# Minibinder variants against an Oscillospiraceae ABM domain

The target is an ABM domain-containing protein from Oscillospiraceae.

Target sequence: MLLLSVKYTARPGGGEKFVREITDSGILDAVRAEDGCISYDYYFSAESPDTVLLIEKWASPEQQEAHIQSAHMAELMNIKEKYILNTAVEKVVL

Starting binder: SLEEMRKKAKAEVPEKLKDKVELEVERDKSDGLIHITIYLTSDDVSAQDKYYLMMKLALAGFVVRMEYRKKKR

Modelled complex:
Amino acid sequence: MLLLSVKYTARPGGGEKFVREITDSGILDAVRAEDGCISYDYYFSAESPDTVLLIEKWASPEQQEAHIQSAHMAELMNIKEKYILNTAVEKVVL
Amino acid sequence: SLEEMRKKAKAEVPEKLKDKVELEVERDKSDGLIHITIYLTSDDVSAQDKYYLMMKLALAGFVVRMEYRKKKR
């Protein structure tokens, strides 16, 4: 199992808009339906709502790599560019 | 060593991006992990390439962040 922590810093007011747009467009459902996607969940920081955390769980690194290359991920990346100023990524080792 | 980790990190950069990014590699004393800051020195890097590079480095065990920097020399 692969567990990734992705932290986004959004433009002011952009954190909620980002998550809403990827939800309303159907992209989030498409990601969650991918082979090997165990979960793909967004969270807002209680103290800074434009700080958005994504926790991704994949059955294997190979399936996460296929996810990165998908067409709906390219669409997600375009939406991200509208709202997100900074991204930080780390693998969570259990 | 830090120099070995810097070489390892540079090896993960795709050839098409090597002249468009710079890597700053540091050992963070608070968590004991190797942190990488990716500086974009070009504005023609696709969003997908940015994400791919971040994920490759994260999977190699680095803590990764990306910043935009205009290169001045």

All structures and effects on binding described here are computed predictions, not measurements.

## The second helix and the third strand

The first variant makes the binder edits Tyr51→Lys, Tyr52→Glu and Val63→Thr. In the second helix, Tyr51 hydrogen-bonds to the target's Glu56 and lies against Ile68, Met73 and Met77, while Tyr52 also touches Ile68. Val63, in the third strand, rests on the target's Glu90. The variant is predicted to bind far worse than the start, which remains the working design. It has no reliable placement on the target, plausibly because two charges replace the rings covering a nonpolar patch.

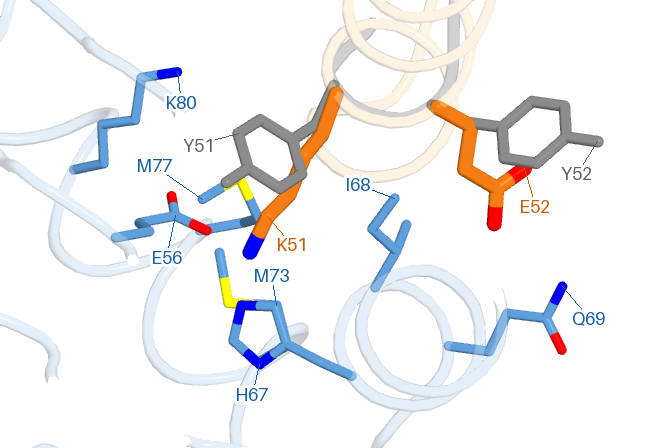
Tyr51→Lys and Tyr52→Glu, laid onto the earlier pose near Ile68, Met73 and Met77, with old side chains gray, new ones orange and target residues blue. Dashes in these pictures mark polar contacts in a single prediction; the text counts only contacts that most of the models share.

Next come Ala47→Tyr, Gln48→Ser and Val63→Arg. Ala47 sits against the target's Met77 and Glu81, Gln48 hydrogen-bonds to the backbone of its Ile68, and Val63 meets its Glu90. The combination is computed to be unfavorable, and the binder's position becomes uncertain. Tyrosine may be too bulky for the alanine's place, and serine too short to keep the glutamine's bond.

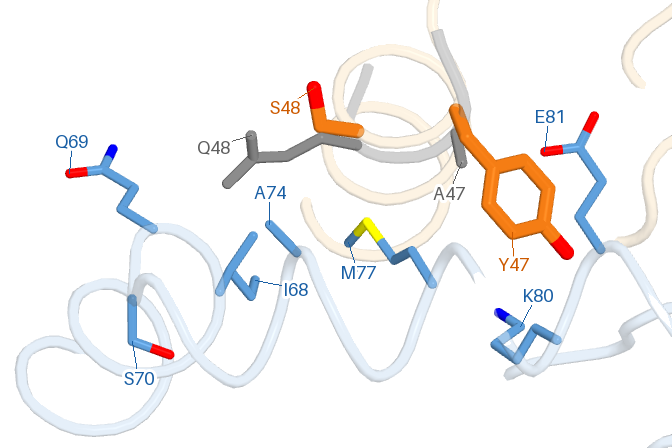
Ala47→Tyr and Gln48→Ser beside the target's Ile68, Met77 and Glu81.

Ala47→Glu, Val63→Ala and Val64→Phe alter the same contacts at 47 and 63, plus a strand residue whose backbone pairs with the target's Val89. This variant ranks worse and yields no dependable model of the complex. Glu47 could be repelled by the target's Glu81, and losing both strand-favoring valines may loosen the pairing.

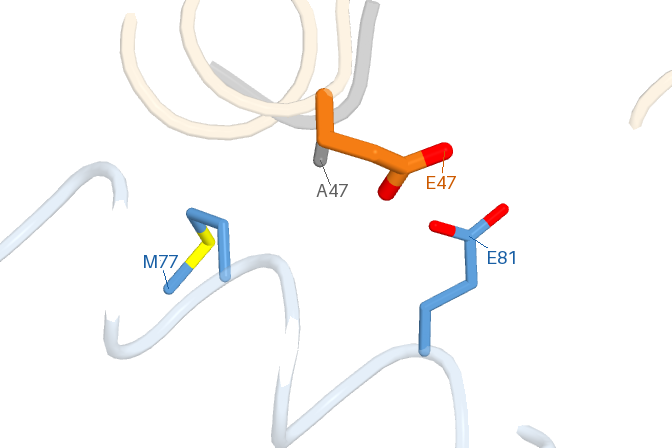
Ala47→Glu with the target's Met77 and Glu81.

Gln48→Ile and Tyr52→Arg replace two residues that touch the target's Ile68, and Ala58→His replaces one lying against its Val89 and Glu90. The set is predicted to be deleterious. With no trustworthy pose the cause is open, though histidine may need more room than the alanine occupies.

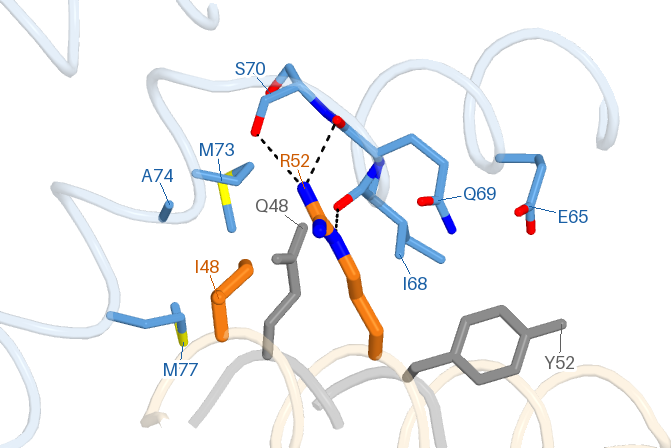
Gln48→Ile and Tyr52→Arg near the target's Ile68, Gln69 and Ala74.

Gln48→Leu and Tyr52→His change the same pair over the target's Ile68. They come with Arg65→Thr, at a strand position that grazes the target's Thr87 and Ala88. The variant is predicted to bind better and becomes the working design. Leu48 settles on the target's Ala74, and His52 takes over hydrogen bonding to the Ile68 backbone, while Thr65 stays marginal. Binder Leu59 gains contact with the target's Gln64, and Tyr51 loses its bond to Glu56. Adding nonpolar contact while keeping the backbone bond may explain the gain, but no edit can be credited alone.

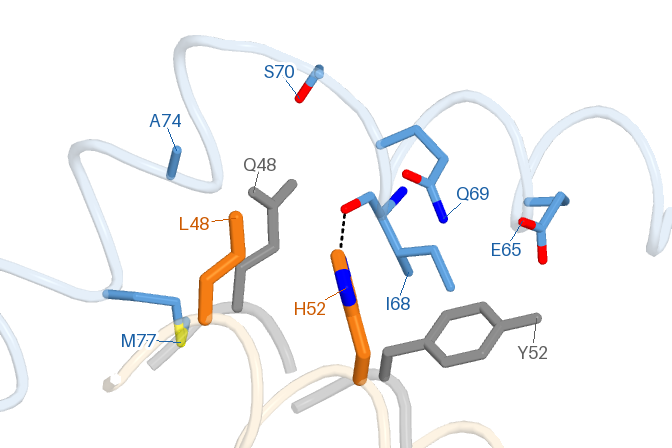
Gln48→Leu and Tyr52→His with the target's Ile68 and Ala74.

## Both ends of the second helix

The edits Ala58→Pro, Gly61→Ala and Val63→Phe run from the helix through a loop into the strand. Ala58 touches the target's Val89, Gly61 brushes its Lys91, and Val63 lies on its Glu90. They are predicted to destabilize the complex severely, and no clear binding mode emerges. Proline probably disrupts the helix this far along, and the loop may need glycine's flexibility.

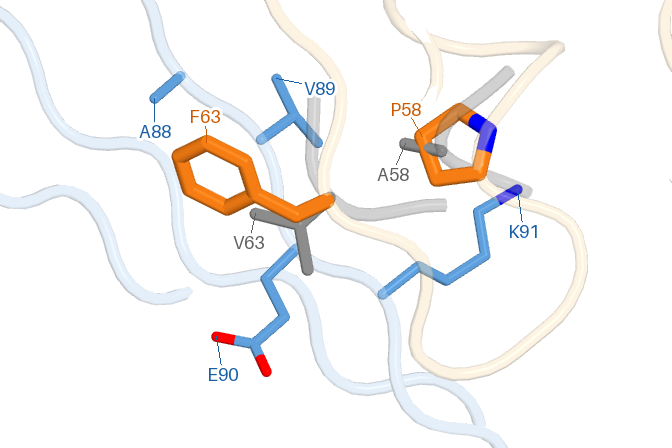
Val63→Phe and Ala58→Pro by the target's Val89, Glu90 and Lys91.

Leu48→Gln and His52→Tyr restore the starting residues at positions now touching the target's Ala74 and Ile68. Leu59→Val shortens a residue that reaches the target's Leu2 and Gln64 and makes a backbone hydrogen bond to Lys91. The result is predicted to be neutral and is not carried forward. Gln48 touches Ala74 and bonds to the target's Ser70 backbone, Tyr52 lies on Ile68 and Gln69, and Val59 keeps only the backbone bond. Binder Lys56 gains a salt bridge to the target's Glu65, and Ala58 regains Glu90, so gains and losses may cancel.

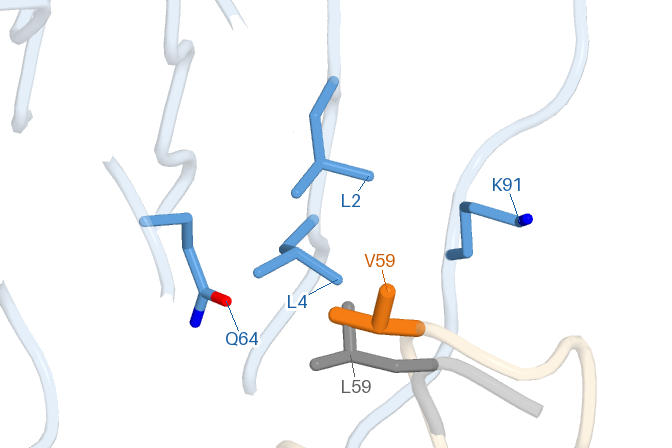
Leu59→Val with the target's Leu2, Gln64 and Lys91.

Another variant combines Ala47→Arg, Ala58→Thr and Leu59→Ile. The old residues contact the target at Met77 and Glu81, at Val89, and at Leu2, Gln64 and Lys91, respectively. It ranks far worse, with no settled pose. Arginine could in principle pair with Glu81, but it and threonine both add bulk where alanine may fit closely.

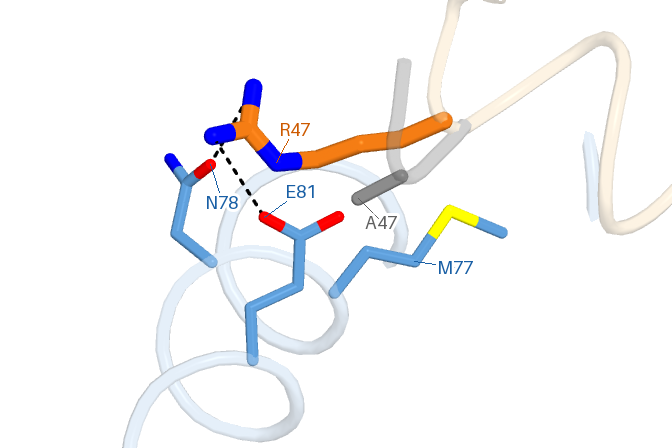
Ala47→Arg near the target's Met77, Asn78 and Glu81.

Lys10→Glu changes a first-helix residue with no steady target contact. It is joined by Ala47→Pro, against the target's Met77 and Glu81, and Leu59→Val, by its Leu2, Gln64 and Lys91. The edits are predicted to stabilize the complex, and all three enter the working design. Pro47 keeps the alanine's contacts, Val59 keeps just the Lys91 backbone bond, and Glu10 stays out of the interface. The salt bridge from binder Lys56 to target Glu65 appears again, and Thr65 now rests on the target's Ala88, though Met66 loses its backbone bond to Thr87. Proline often suits the start of a helix and may steady this one, but its share of the gain is unknown.

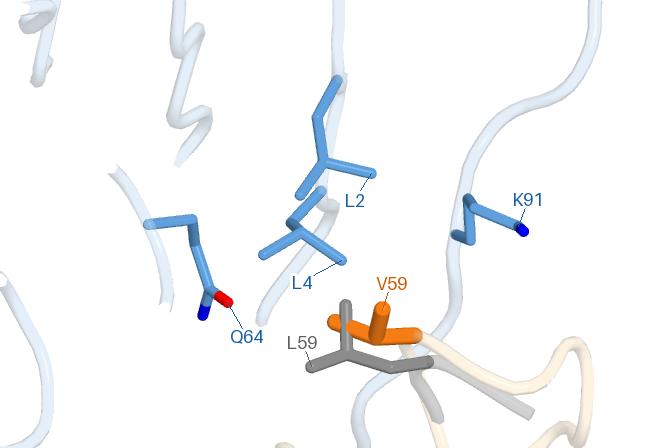
Leu59→Val alongside the target's Leu2, Leu4, Gln64 and Lys91.

## Around the target's Val89

Pro47→Ile, Ala58→Phe and Phe62→Tyr follow. Pro47 touches the target's Met77 and Glu81, Ala58 its Val89, and the loop residue Phe62 only skims its Val89 and Glu90. This variant is computed to be strongly unfavorable and cannot be placed with confidence. A ring at 58 may hold the helix away from the target's strand.

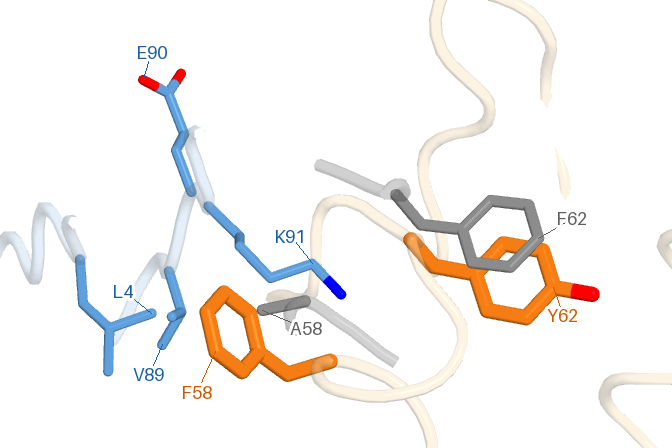
Ala58→Phe and Phe62→Tyr near the target's Leu4, Val89 and Glu90.

Tyr51→Leu, His52→Gly and Ala58→Tyr act along the helix. In the working design, Tyr51 hydrogen-bonds to the target's His67 and covers Ile68, Met73 and Met77. His52 both bonds to and leans on the target's Ile68, and Ala58 faces its Val89. Predicted binding is much worse, and the pose is unresolved. Neither leucine nor glycine can supply the side-chain hydrogen bonds, glycine tends to weaken helices, and tyrosine may crowd Val89.

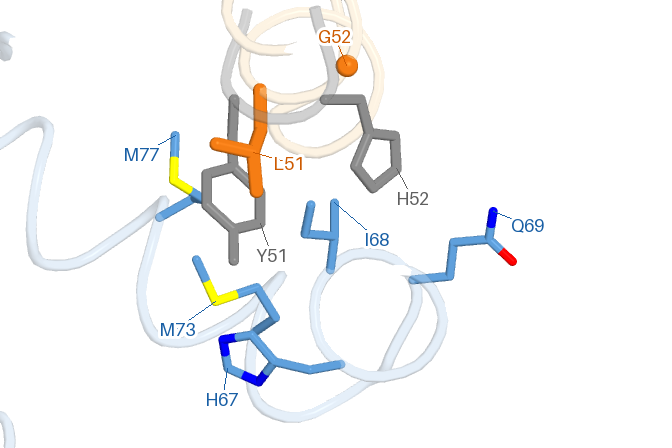
Tyr51→Leu and His52→Gly with the target's His67, Ile68, Met73 and Met77.

Ala58→Met, Gly61→Gln and Thr65→Tyr all lie along the target's last strand, where the old residues touch Val89, graze Lys91 and rest on Ala88, respectively. The trio is predicted to be highly deleterious. No convincing complex results, perhaps because each edit enlarges a side chain where the two backbones come close.

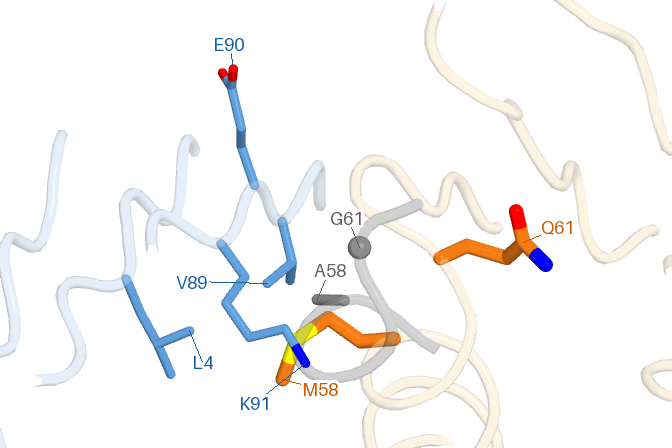
Ala58→Met and Gly61→Gln by the target's Val89, Glu90 and Lys91.

In the variant with Met54→Leu, Ala58→Asn and Phe62→Gly, the old residues meet the target's Thr87, meet its Val89, and lightly brush its Val89 and Glu90. It ranks far worse. Yet Leu54 touches Thr87 and Val89, Asn58 hydrogen-bonds to the Val89 backbone and to Lys91, and binder Gly61 and Met66 gain backbone bonds to the target's strand. Gly62 stays peripheral. On the helical side, Tyr51 loses its bond to the target's His67, His52 its close fit against Ile68, and Lys56 its bridge to Glu65. The binder may be shifting toward the strand at the expense of the target's helices.

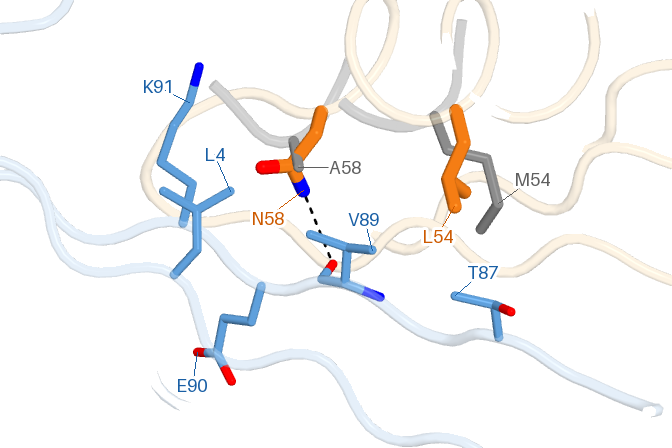
Ala58→Asn and Met54→Leu with the target's Thr87, Val89 and Lys91.

## The target's helical face and its surroundings

His52→Val replaces the residue bonded to the target's Ile68 backbone. With it come Val63→Thr, against the target's Glu90, and Met66→Arg, at the fringe of its Asn86 and Thr87. The variant is predicted to bind much worse. Val52 still touches Ile68 but cannot make the hydrogen bond, Thr63 hardly reaches the target, and Arg66 remains marginal. Leu48 gains the target's Met73 and Met77, but Tyr51 loses its His67 bond and Thr65 its hold on Ala88. The missing hydrogen bonds may be part of the cost.

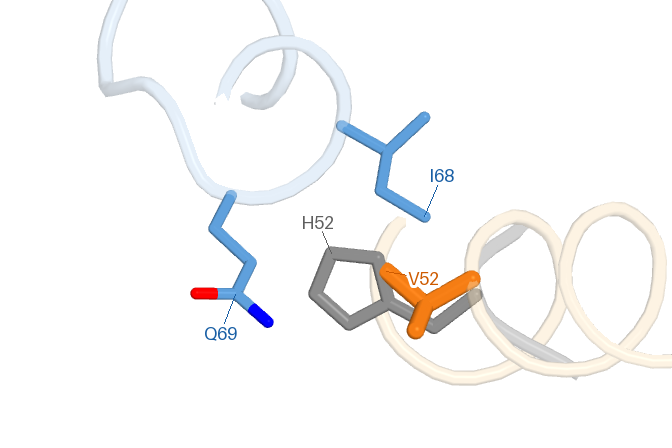
His52→Val next to the target's Ile68 and Gln69.

Leu33→Arg edits a second-strand residue that just reaches the target's Glu90. Pro47→Ser and Leu48→Gln edit residues against its Met77 and Glu81, and its Ala74. Together they are computed to be unfavorable. Arg33 forms a salt bridge with Glu90, Ser47 adds a hydrogen bond to Glu81, and Gln48 adds one to the Ile68 backbone. His52 switches from that backbone to the target's Glu65, which loses its bridge to Lys56, and Val59 reaches Leu2. The new polar contacts, probably exposed to water, may be worth less than the arrangement they displace.

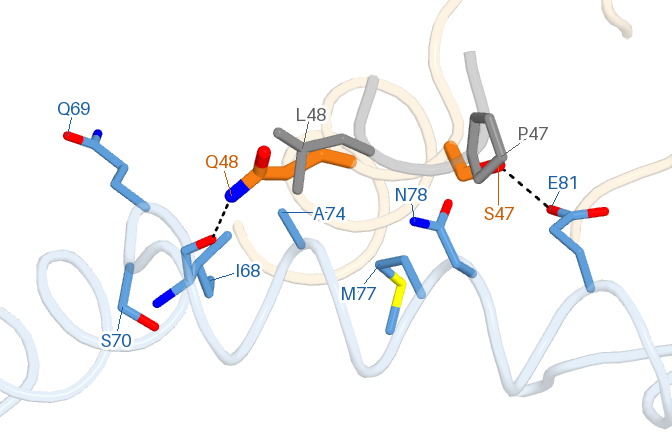
Leu48→Gln and Pro47→Ser with the target's Ile68, Ala74, Met77 and Glu81.

The next edits are Ile36→Gln, His52→Arg and Val63→Thr. Ile36, in the second strand, has no steady target contact, while His52 engages the target's Ile68 and Val63 its Glu90. The set is predicted to destabilize the complex greatly. The contacts do not explain this: Arg52 keeps the Ile68 interactions and adds Gln69, and Thr63 adds a hydrogen bond to Glu90. Gln36 stays out of contact, so one possibility is that it weakens the binder's own core.

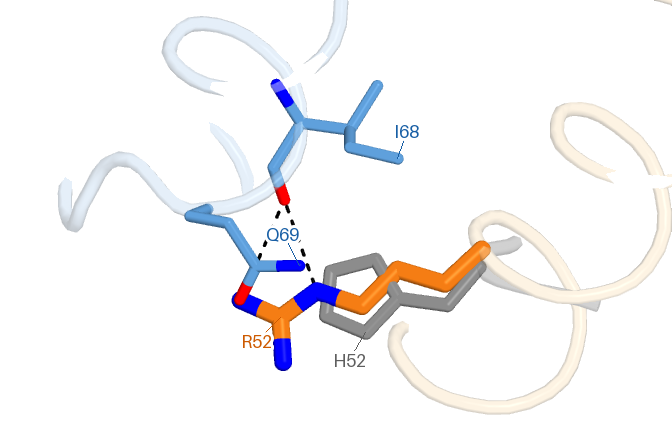
His52→Arg beside the target's Ile68 and Gln69.

Leu48→Tyr, Lys50→Glu and Val59→Ala change residues that touch the target's Ala74, form a salt bridge with its Glu81, and bond through the backbone to its Lys91. This variant ranks far worse. Tyr48 moves to the target's Ile68 and Gln69, Glu50 makes no lasting contact, and Ala59 keeps the backbone bond. Pro47 loses Glu81, His52 trades Ile68's backbone for Glu65, and the Lys56 bridge breaks, although Met66 regains its bond to Thr87. Repulsion between binder Glu50 and target Glu81 is a likely contributor.

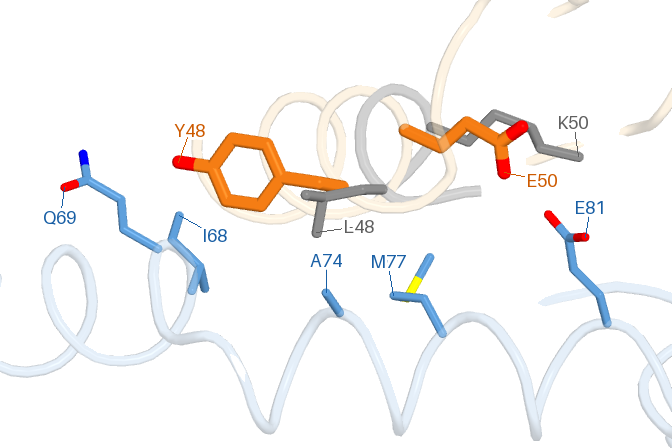
Leu48→Tyr and Lys50→Glu near the target's Ile68, Ala74 and Glu81.

Met55→Arg, Lys56→Leu and Ala58→Lys rearrange the charges on the helix. Met55 spans the target's Ile68 and Val89, Lys56 pairs with its Glu65, and Ala58 touches its Val89. The combination is predicted to be strongly deleterious, leaving the pose undetermined. It probably forces two charges against nonpolar surface while removing a salt bridge.

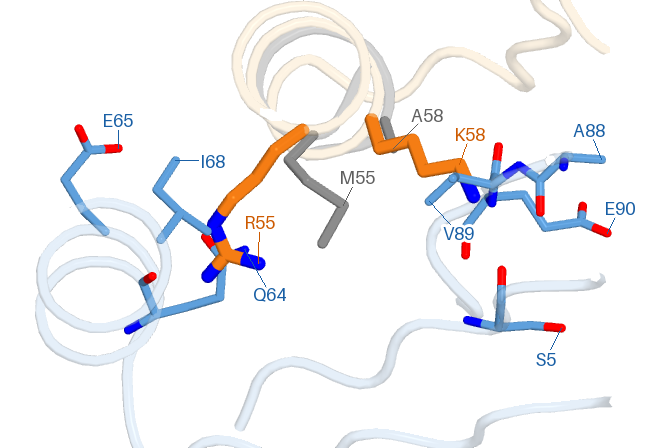
Met55→Arg and Ala58→Lys, laid onto the earlier pose near the target's Glu65, Ile68 and Val89.

## The resulting design

The best design carries Lys10→Glu, Ala47→Pro, Gln48→Leu, Tyr52→His, Leu59→Val and Arg65→Thr. It ranks far better than the start, and its interface is modelled with confidence.

Final binder: SLEEMRKKAEAEVPEKLKDKVELEVERDKSDGLIHITIYLTSDDVSPLDKYHLMMKLAVAGFVVTMEYRKKKR

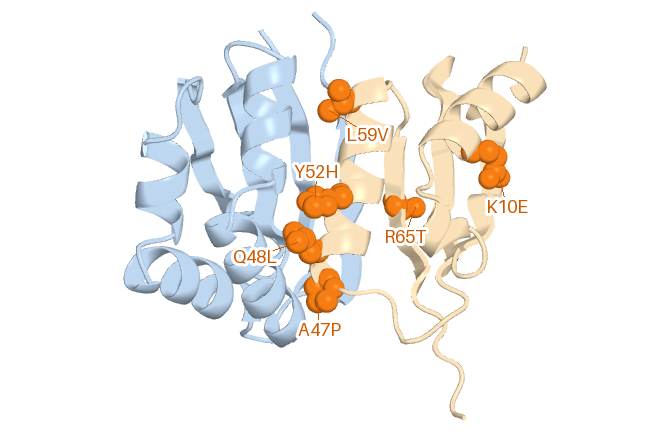
The whole final complex, with the target pale blue, the binder pale orange and side chains that differ from the start as orange spheres.

## What the predictions favor

Because every variant changes several residues, these preferences are inferences. The predictions favor a helix that covers the target's Ile68, Met73, Ala74, Met77 and Val89 with largely nonpolar side chains. Binder Tyr51 and Met55 sit at the center, with compact Pro47 and Leu48 at one end and Met54 on the target's Thr87. Tyr51 also bonds to the target's His67, and His52 to the Ile68 backbone, though glutamine at 48 with tyrosine at 52 ranks similarly in one setting. At the edges, binder Lys50 and Lys56 complement the target's Glu81 and Glu65.

Along the target's last strand, the favored binder keeps backbone bonds from Val64 to Val89 and from Val59 to Lys91, with Val63 on Glu90 and Thr65 on Ala88. Position 58 appears to need alanine's small size, since every variant replacing it ranks worse, as does every variant replacing Val63.

The predictions argue against charges at 51 or 55, acids facing the target's Glu81, large residues at 47 or 58, and extra polar contacts gained at the cost of the fit around the target's Ile68.